Scientist: The starting design is a 75-residue minibinder against a LicD/FKTN/FKRP nucleotidyltransferase domain-containing protein from Bacteroidota.

Target: MNIDIKEAHRRMLYLLQSFDTVCKKHDIDYWLDYGTLLGAIRHQGFIPWDTDTDVGMLRSDYALFLEKGVPELPQDIFFQTPETEPAMAPWSWLVEARLRDRHSRYVPDKKTPAEPMQFGGLQLDLFIYDWDGKYENALSNSFERNLSESRIHLRLDEVEYLDTARFEGVEFPVPSGYDAYLTRCYGDYRTFPPEEERQIPEVVAWSV

Starting binder: GLTLEELKTNLEDAKKKKEETEAMYEKRIEELKNSEDATPAKIARLQKKLSRFKVYAVDVIEKYEELIAEEEAKQ

How does it sit?

Colleague: Every structure and binding outcome here is computed rather than measured. The binder's first helix lies against target Trp131 and Leu156, with salt bridges to Glu136 and Glu160. Its second helix presents basic side chains to target Asp27, Asp29 and Asp61, and rests a tyrosine on the helix around target Ser60.

Scientist: Is binding impaired by K42R+D59N?

Colleague: Not at all; it's predicted to be enhanced, and this variant becomes the parent for the next step. On the second helix, binder Arg42 lies against target Tyr161 as the lysine did, while position 59 has no lasting target contact before or after. The contacts don't explain the gain, and neither swap can be credited alone.

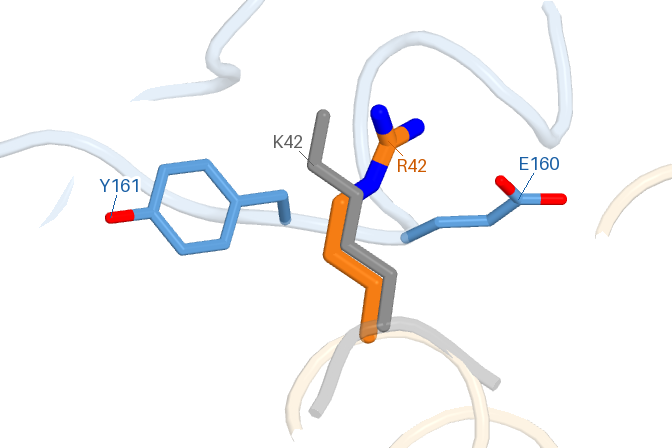
K42R near target Glu160 and Tyr161, with the old side chain gray, the new one orange and target residues blue. Throughout, dashed lines are the polar contacts of just the one model drawn; some don't hold up in repeat predictions, and the text doesn't count them.

Scientist: Would R52A be a gain or a loss for binding?

Colleague: A predicted loss, so the parent stays. Arg52, on the binder's second helix, forms salt bridges with target Asp27 and Asp61 and hydrogen-bonds to the Asp27 backbone. Alanine keeps only the packing against target Ser60 and Leu64. Binder Arg45 picks up a bridge to Asp27, apparently too little to compensate.

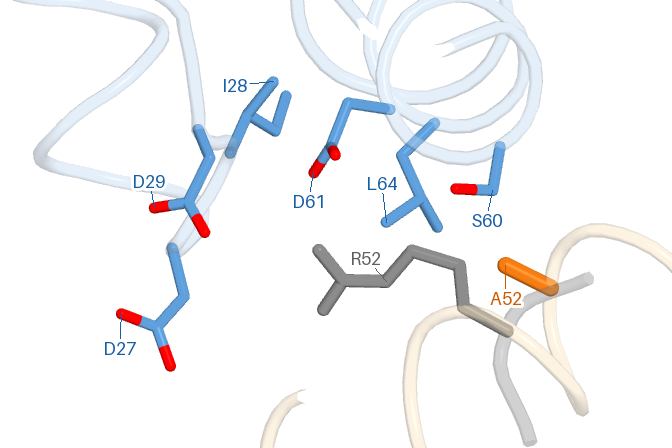
R52A with target Asp27, Ser60, Asp61 and Leu64.

Scientist: Does E20M hurt binding?

Colleague: No, predicted binding is essentially unchanged, and the swap isn't kept. Glutamate and methionine both lean on target Trp131 from the first helix, so the charge seems unimportant here. Binder Met24 also gains contact with target Asn137, without evident benefit.

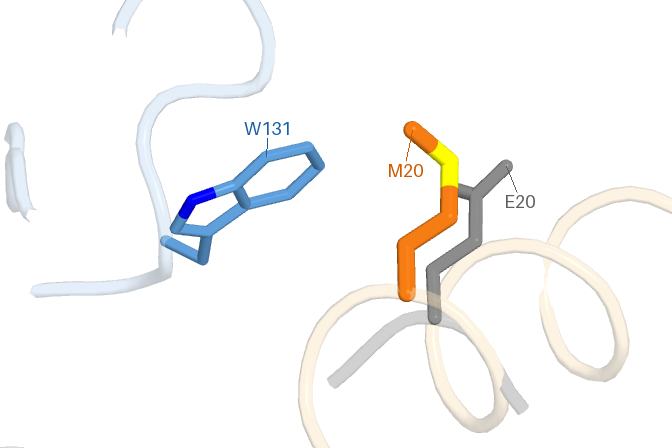
E20M beside target Trp131.

Scientist: Would the M24V+R52H variant be predicted to bind less well than the parent?

Colleague: Yes, far weaker binding is predicted, and both swaps are dropped. On the binder's first helix, the shorter Val24 still reaches target Trp131 but loses Leu156. Binder His52 retains only target Leu64, giving up arginine's salt bridges and backbone hydrogen bond, and binder Tyr56 loses target Ser60. Either swap could contribute.

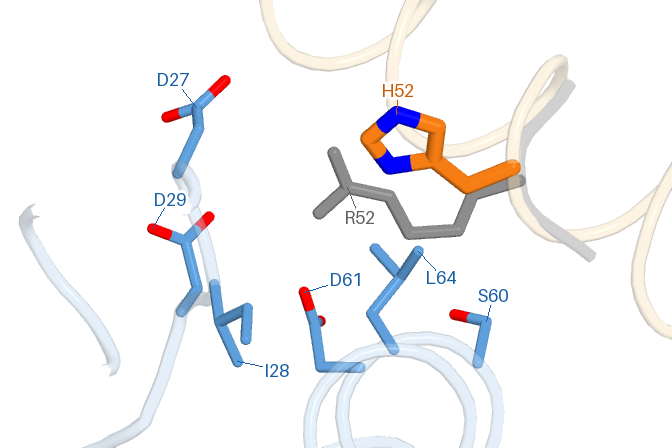
R52H with target Asp27, Ser60, Asp61 and Leu64.

Scientist: Is binding impaired by K49F?

Colleague: Yes, impaired in the prediction, so lysine stays. From the binder's second helix, Lys49 pairs with target Asp29 and Asp61. Phenylalanine trades those bridges for wider packing, including target Trp131, Leu156 and Val159, and the binder shifts. New hydrogen bonds form elsewhere, but binder Met24 leaves Trp131 and Leu156, and binder Lys27 loses target Glu136. The added packing apparently fails to repay those losses.

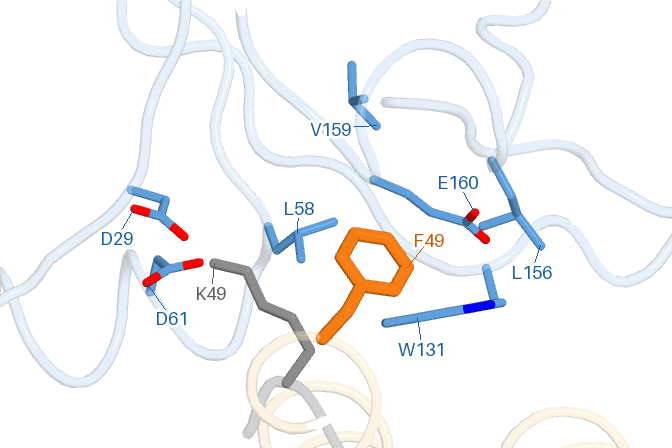
K49F among target Asp29, Leu58, Asp61, Trp131, Leu156, Val159 and Glu160.

Scientist: Would T21H be a gain or a loss?

Colleague: A large predicted loss, and it's discarded. Thr21, on the binder's first helix, only grazes target Trp131, whereas histidine presses against it. The larger polar ring may fit poorly there, though the contacts alone don't explain so steep a drop.

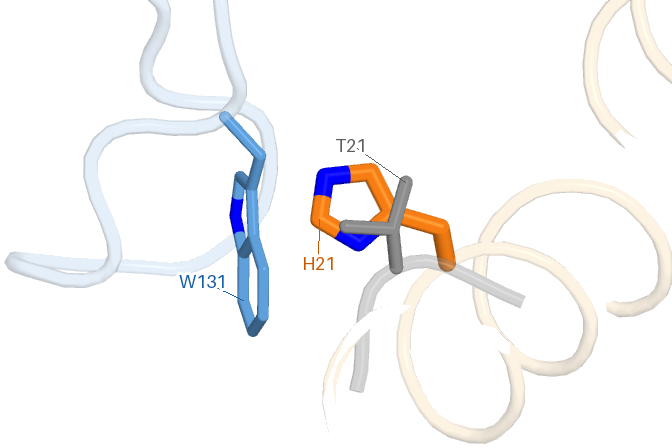
T21H beside target Trp131.

Scientist: Does M24Y hurt binding?

Colleague: Yes, it's expected to hurt, so methionine remains. Binder Met24 spans target Trp131 and Leu156. Tyrosine keeps Leu156 and adds hydrogen bonds to target Asn137 and Glu160, but loses Trp131. A flexible hydrophobic chain probably suits this patch better, since surface hydrogen bonds must compete with water.

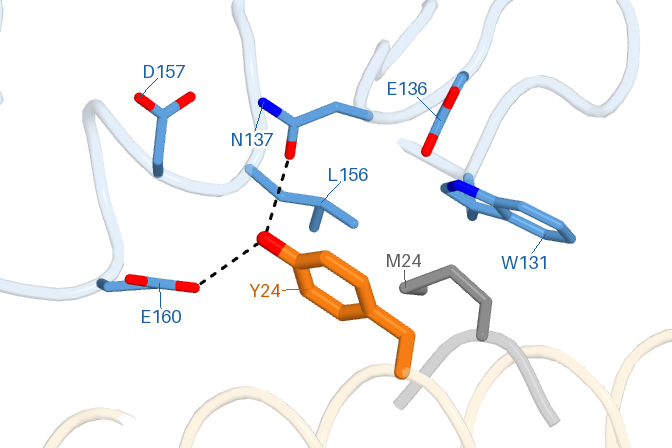
M24Y with target Trp131, Asn137, Leu156 and Glu160.

Scientist: Would the R45W+Y56W variant be expected to bind less well than the parent?

Colleague: Yes, weaker binding is predicted, and the parent stands. Both swaps sit on the second helix. Binder Arg45 has a salt bridge to target Asp29 and a hydrogen bond to the Glu160 backbone; tryptophan instead hydrogen-bonds to Asp29 and lies against Val159 and Glu160. Binder Trp56 keeps tyrosine's contacts with target Arg59 and Ala63 but loses Ser60. Binder Arg52 also loses its packing, so the added bulk may unsettle this helix, though neither swap is isolated.

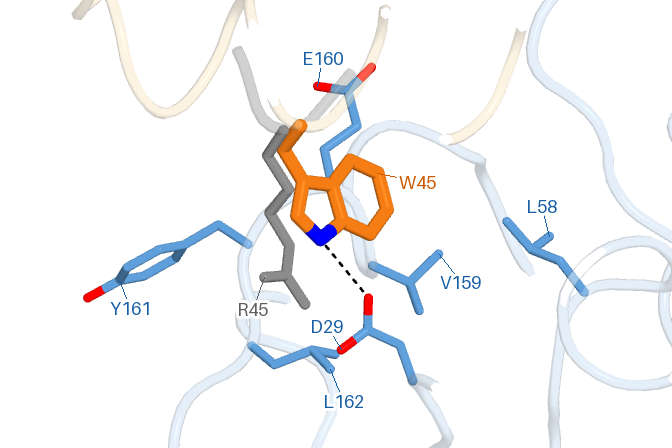
R45W with target Asp29, Val159, Glu160 and Tyr161.

Scientist: Is binding impaired by R52Y?

Colleague: Yes, modelled binding is impaired, and arginine is retained. Tyrosine covers target Ser60 and Leu64 but lacks the polar links to Asp27 and Asp61, and binder Met24, Leu46 and Tyr56 each lose some packing. Alanine and histidine lack those links too, suggesting that this acidic site favors a long, positive side chain.

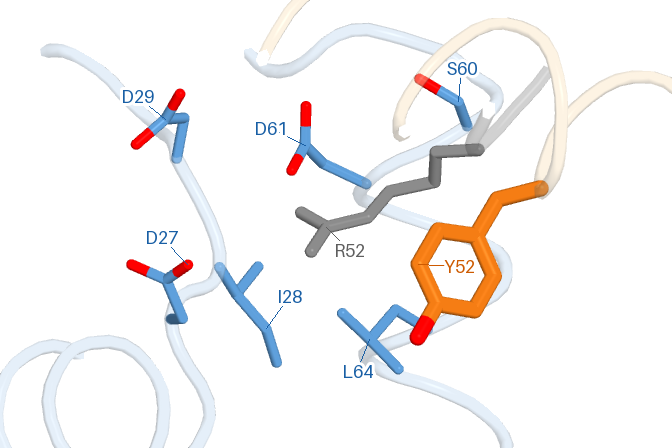
R52Y with target Asp27, Ser60, Asp61 and Leu64.

Scientist: Would R42D be a gain or a loss?

Colleague: Neither one, by the prediction, so Arg42 stays in the binder. Aspartate reverses the charge and lets go of target Tyr161, which suggests that this contact contributes little.

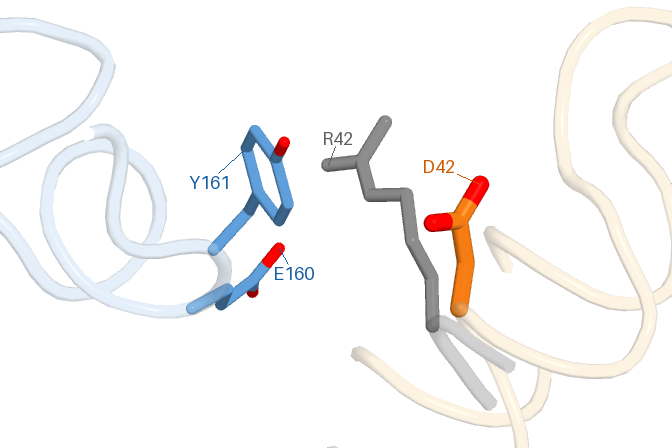
R42D near target Glu160 and Tyr161.

Scientist: Does A41E hurt binding?

Colleague: No, it's predicted to help, and this becomes the parent. Neither alanine nor glutamate holds a consistent target contact from this second-helix position, so the contacts offer no explanation. Glutamate might steady the helix by pairing with nearby basic binder residues, but that is conjecture.

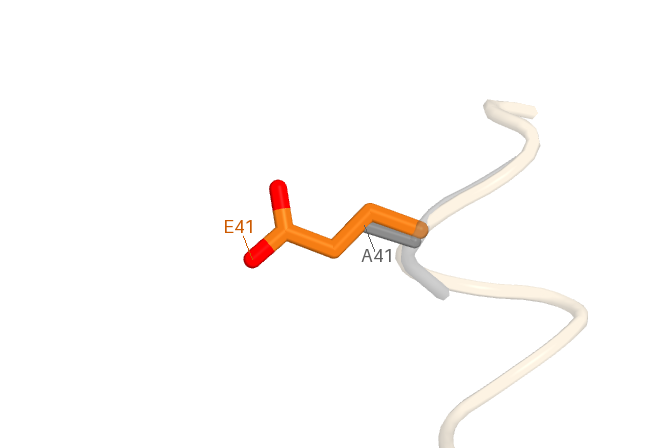
A41E, with no target residue close enough to be drawn.

Scientist: Is the F53R variant predicted to bind less well than the new parent?

Colleague: Yes, much weaker binding is predicted, and the swap is left behind. Phe53, on the binder's second helix, merely brushes target Ser60, yet with arginine the binder can't be placed reliably. The ring may support the binder's own fold or shield the interface from water, roles a charged side chain would fill poorly.

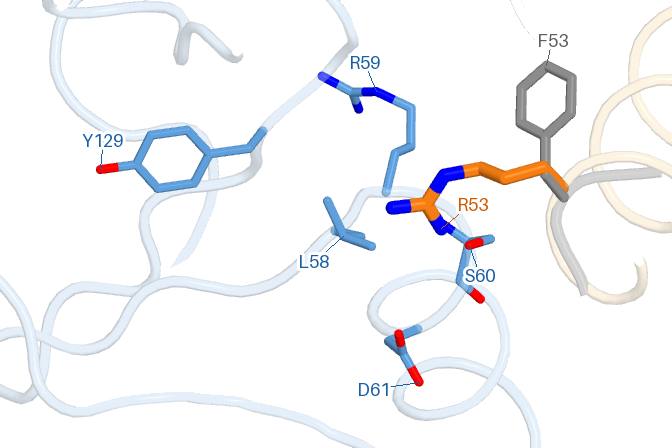
F53R overlaid on the parent's pose, near target Leu58, Arg59, Ser60, Asp61 and Tyr129.

Scientist: Is binding impaired by T21L+R28F?

Colleague: Yes, severely in the prediction, so neither is kept. In the parent's first helix, Thr21 rests on target Trp131, while Arg28 lies against target Leu156 and pairs with Glu160. The variant has no dependable placement from which to read contacts. Phenylalanine can't form that salt bridge and leucine may crowd Trp131, but their effects can't be separated.

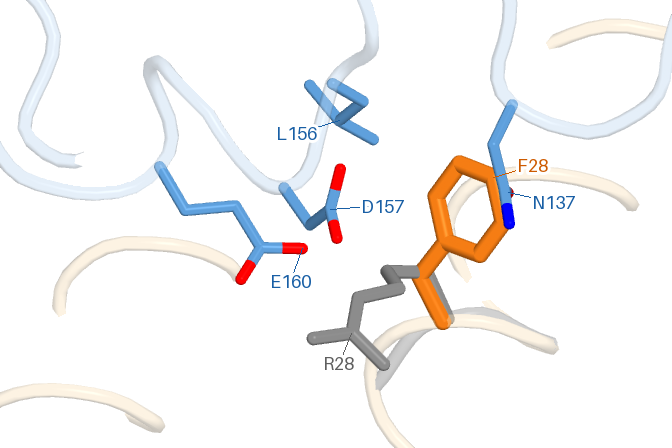
R28F overlaid on the parent's pose, near target Asn137, Leu156, Asp157 and Glu160.

Scientist: Would Y56I be a gain or a loss?

Colleague: A large computed loss, so tyrosine stays. Binder Tyr56 lies across target Arg59, Ser60 and Ala63, and with isoleucine the binding arrangement becomes uncertain. A short, branched side chain probably can't cover that helical surface as a flat ring does.

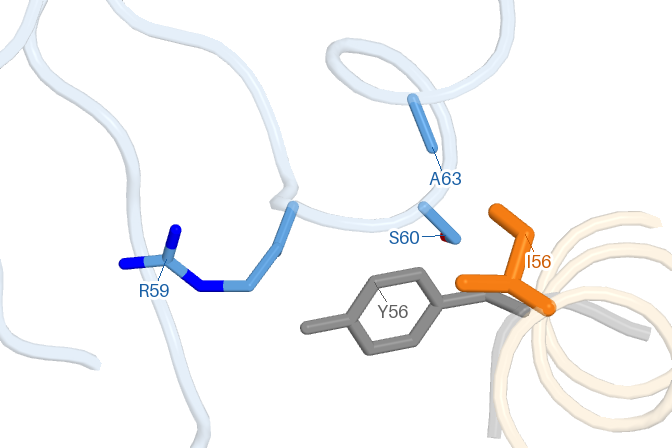
Y56I overlaid on the parent's pose, near target Arg59, Ser60 and Ala63.

Scientist: Does R45A hurt binding?

Colleague: No, it's predicted to help, and it's carried forward. Alanine gives up arginine's links to target Asp29, Tyr161 and the Glu160 backbone, and only skims Glu160. However, binder Lys48 now pairs with Asp29, and binder Lys49 hydrogen-bonds to the backbone of target Val159 and Glu160. Binder Glu20 and Arg28 lose some packing, while binder Glu31 no longer sits near the like-charged target Glu136. Removing the arginine may let the neighboring lysines settle more favorably.

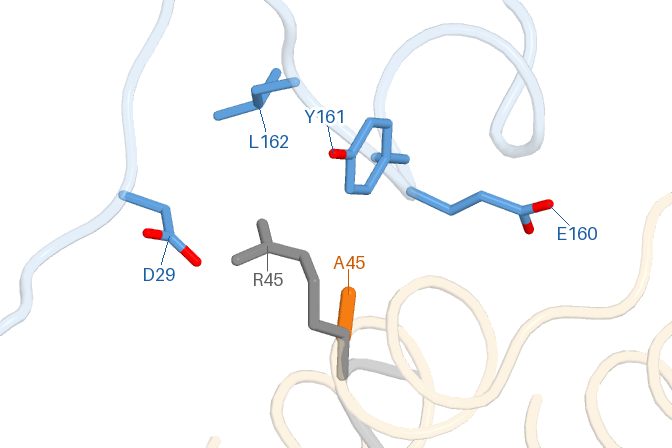
R45A with target Asp29, Glu160, Tyr161 and Leu162.

Scientist: Which design is best overall?

Colleague: The one carrying A41E+K42R+R45A+D59N. It's predicted to bind far better than the start, with a confidently modelled interface in which binder Glu41 now touches target Tyr161.

Final binder: GLTLEELKTNLEDAKKKKEETEAMYEKRIEELKNSEDATPERIAALQKKLSRFKVYAVNVIEKYEELIAEEEAKQ

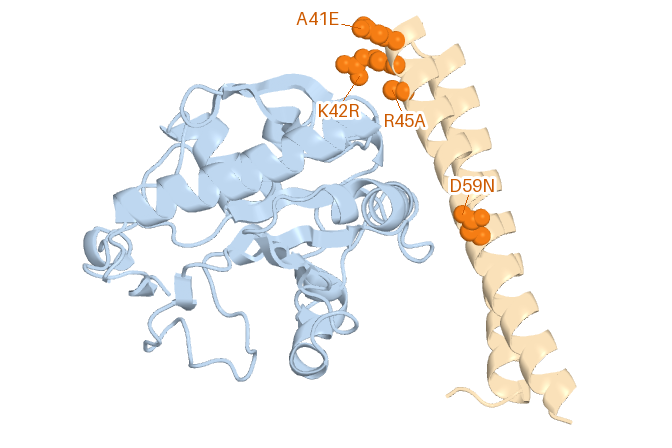
The whole final complex, with the target pale blue, the binder pale orange and side chains that differ from the start as orange spheres.

Scientist: What does this target want from a binder?

Colleague: The predictions favor well-placed positive charges on the binder's second helix: Arg52 reaching target Asp27 and Asp61, Lys48 pairing with target Asp27 and Asp29, and Lys49 meeting the target backbone at Val159 and Glu160. More positive charge isn't always better, since binder position 45 fares better as alanine. They also favor the binder's aromatic Phe53 and Tyr56 near target Ser60.

On the first helix, they favor a small Thr21 against target Trp131 and a flexible, hydrophobic Met24 spanning Trp131 and Leu156, with binder Lys27 and Arg28 pairing with target Glu136 and Glu160. Binder positions 20 and 42 appear more tolerant. The predictions argue against trading salt bridges for aromatic bulk, enlarging position 21, or assuming that a residue with little target contact is free to change.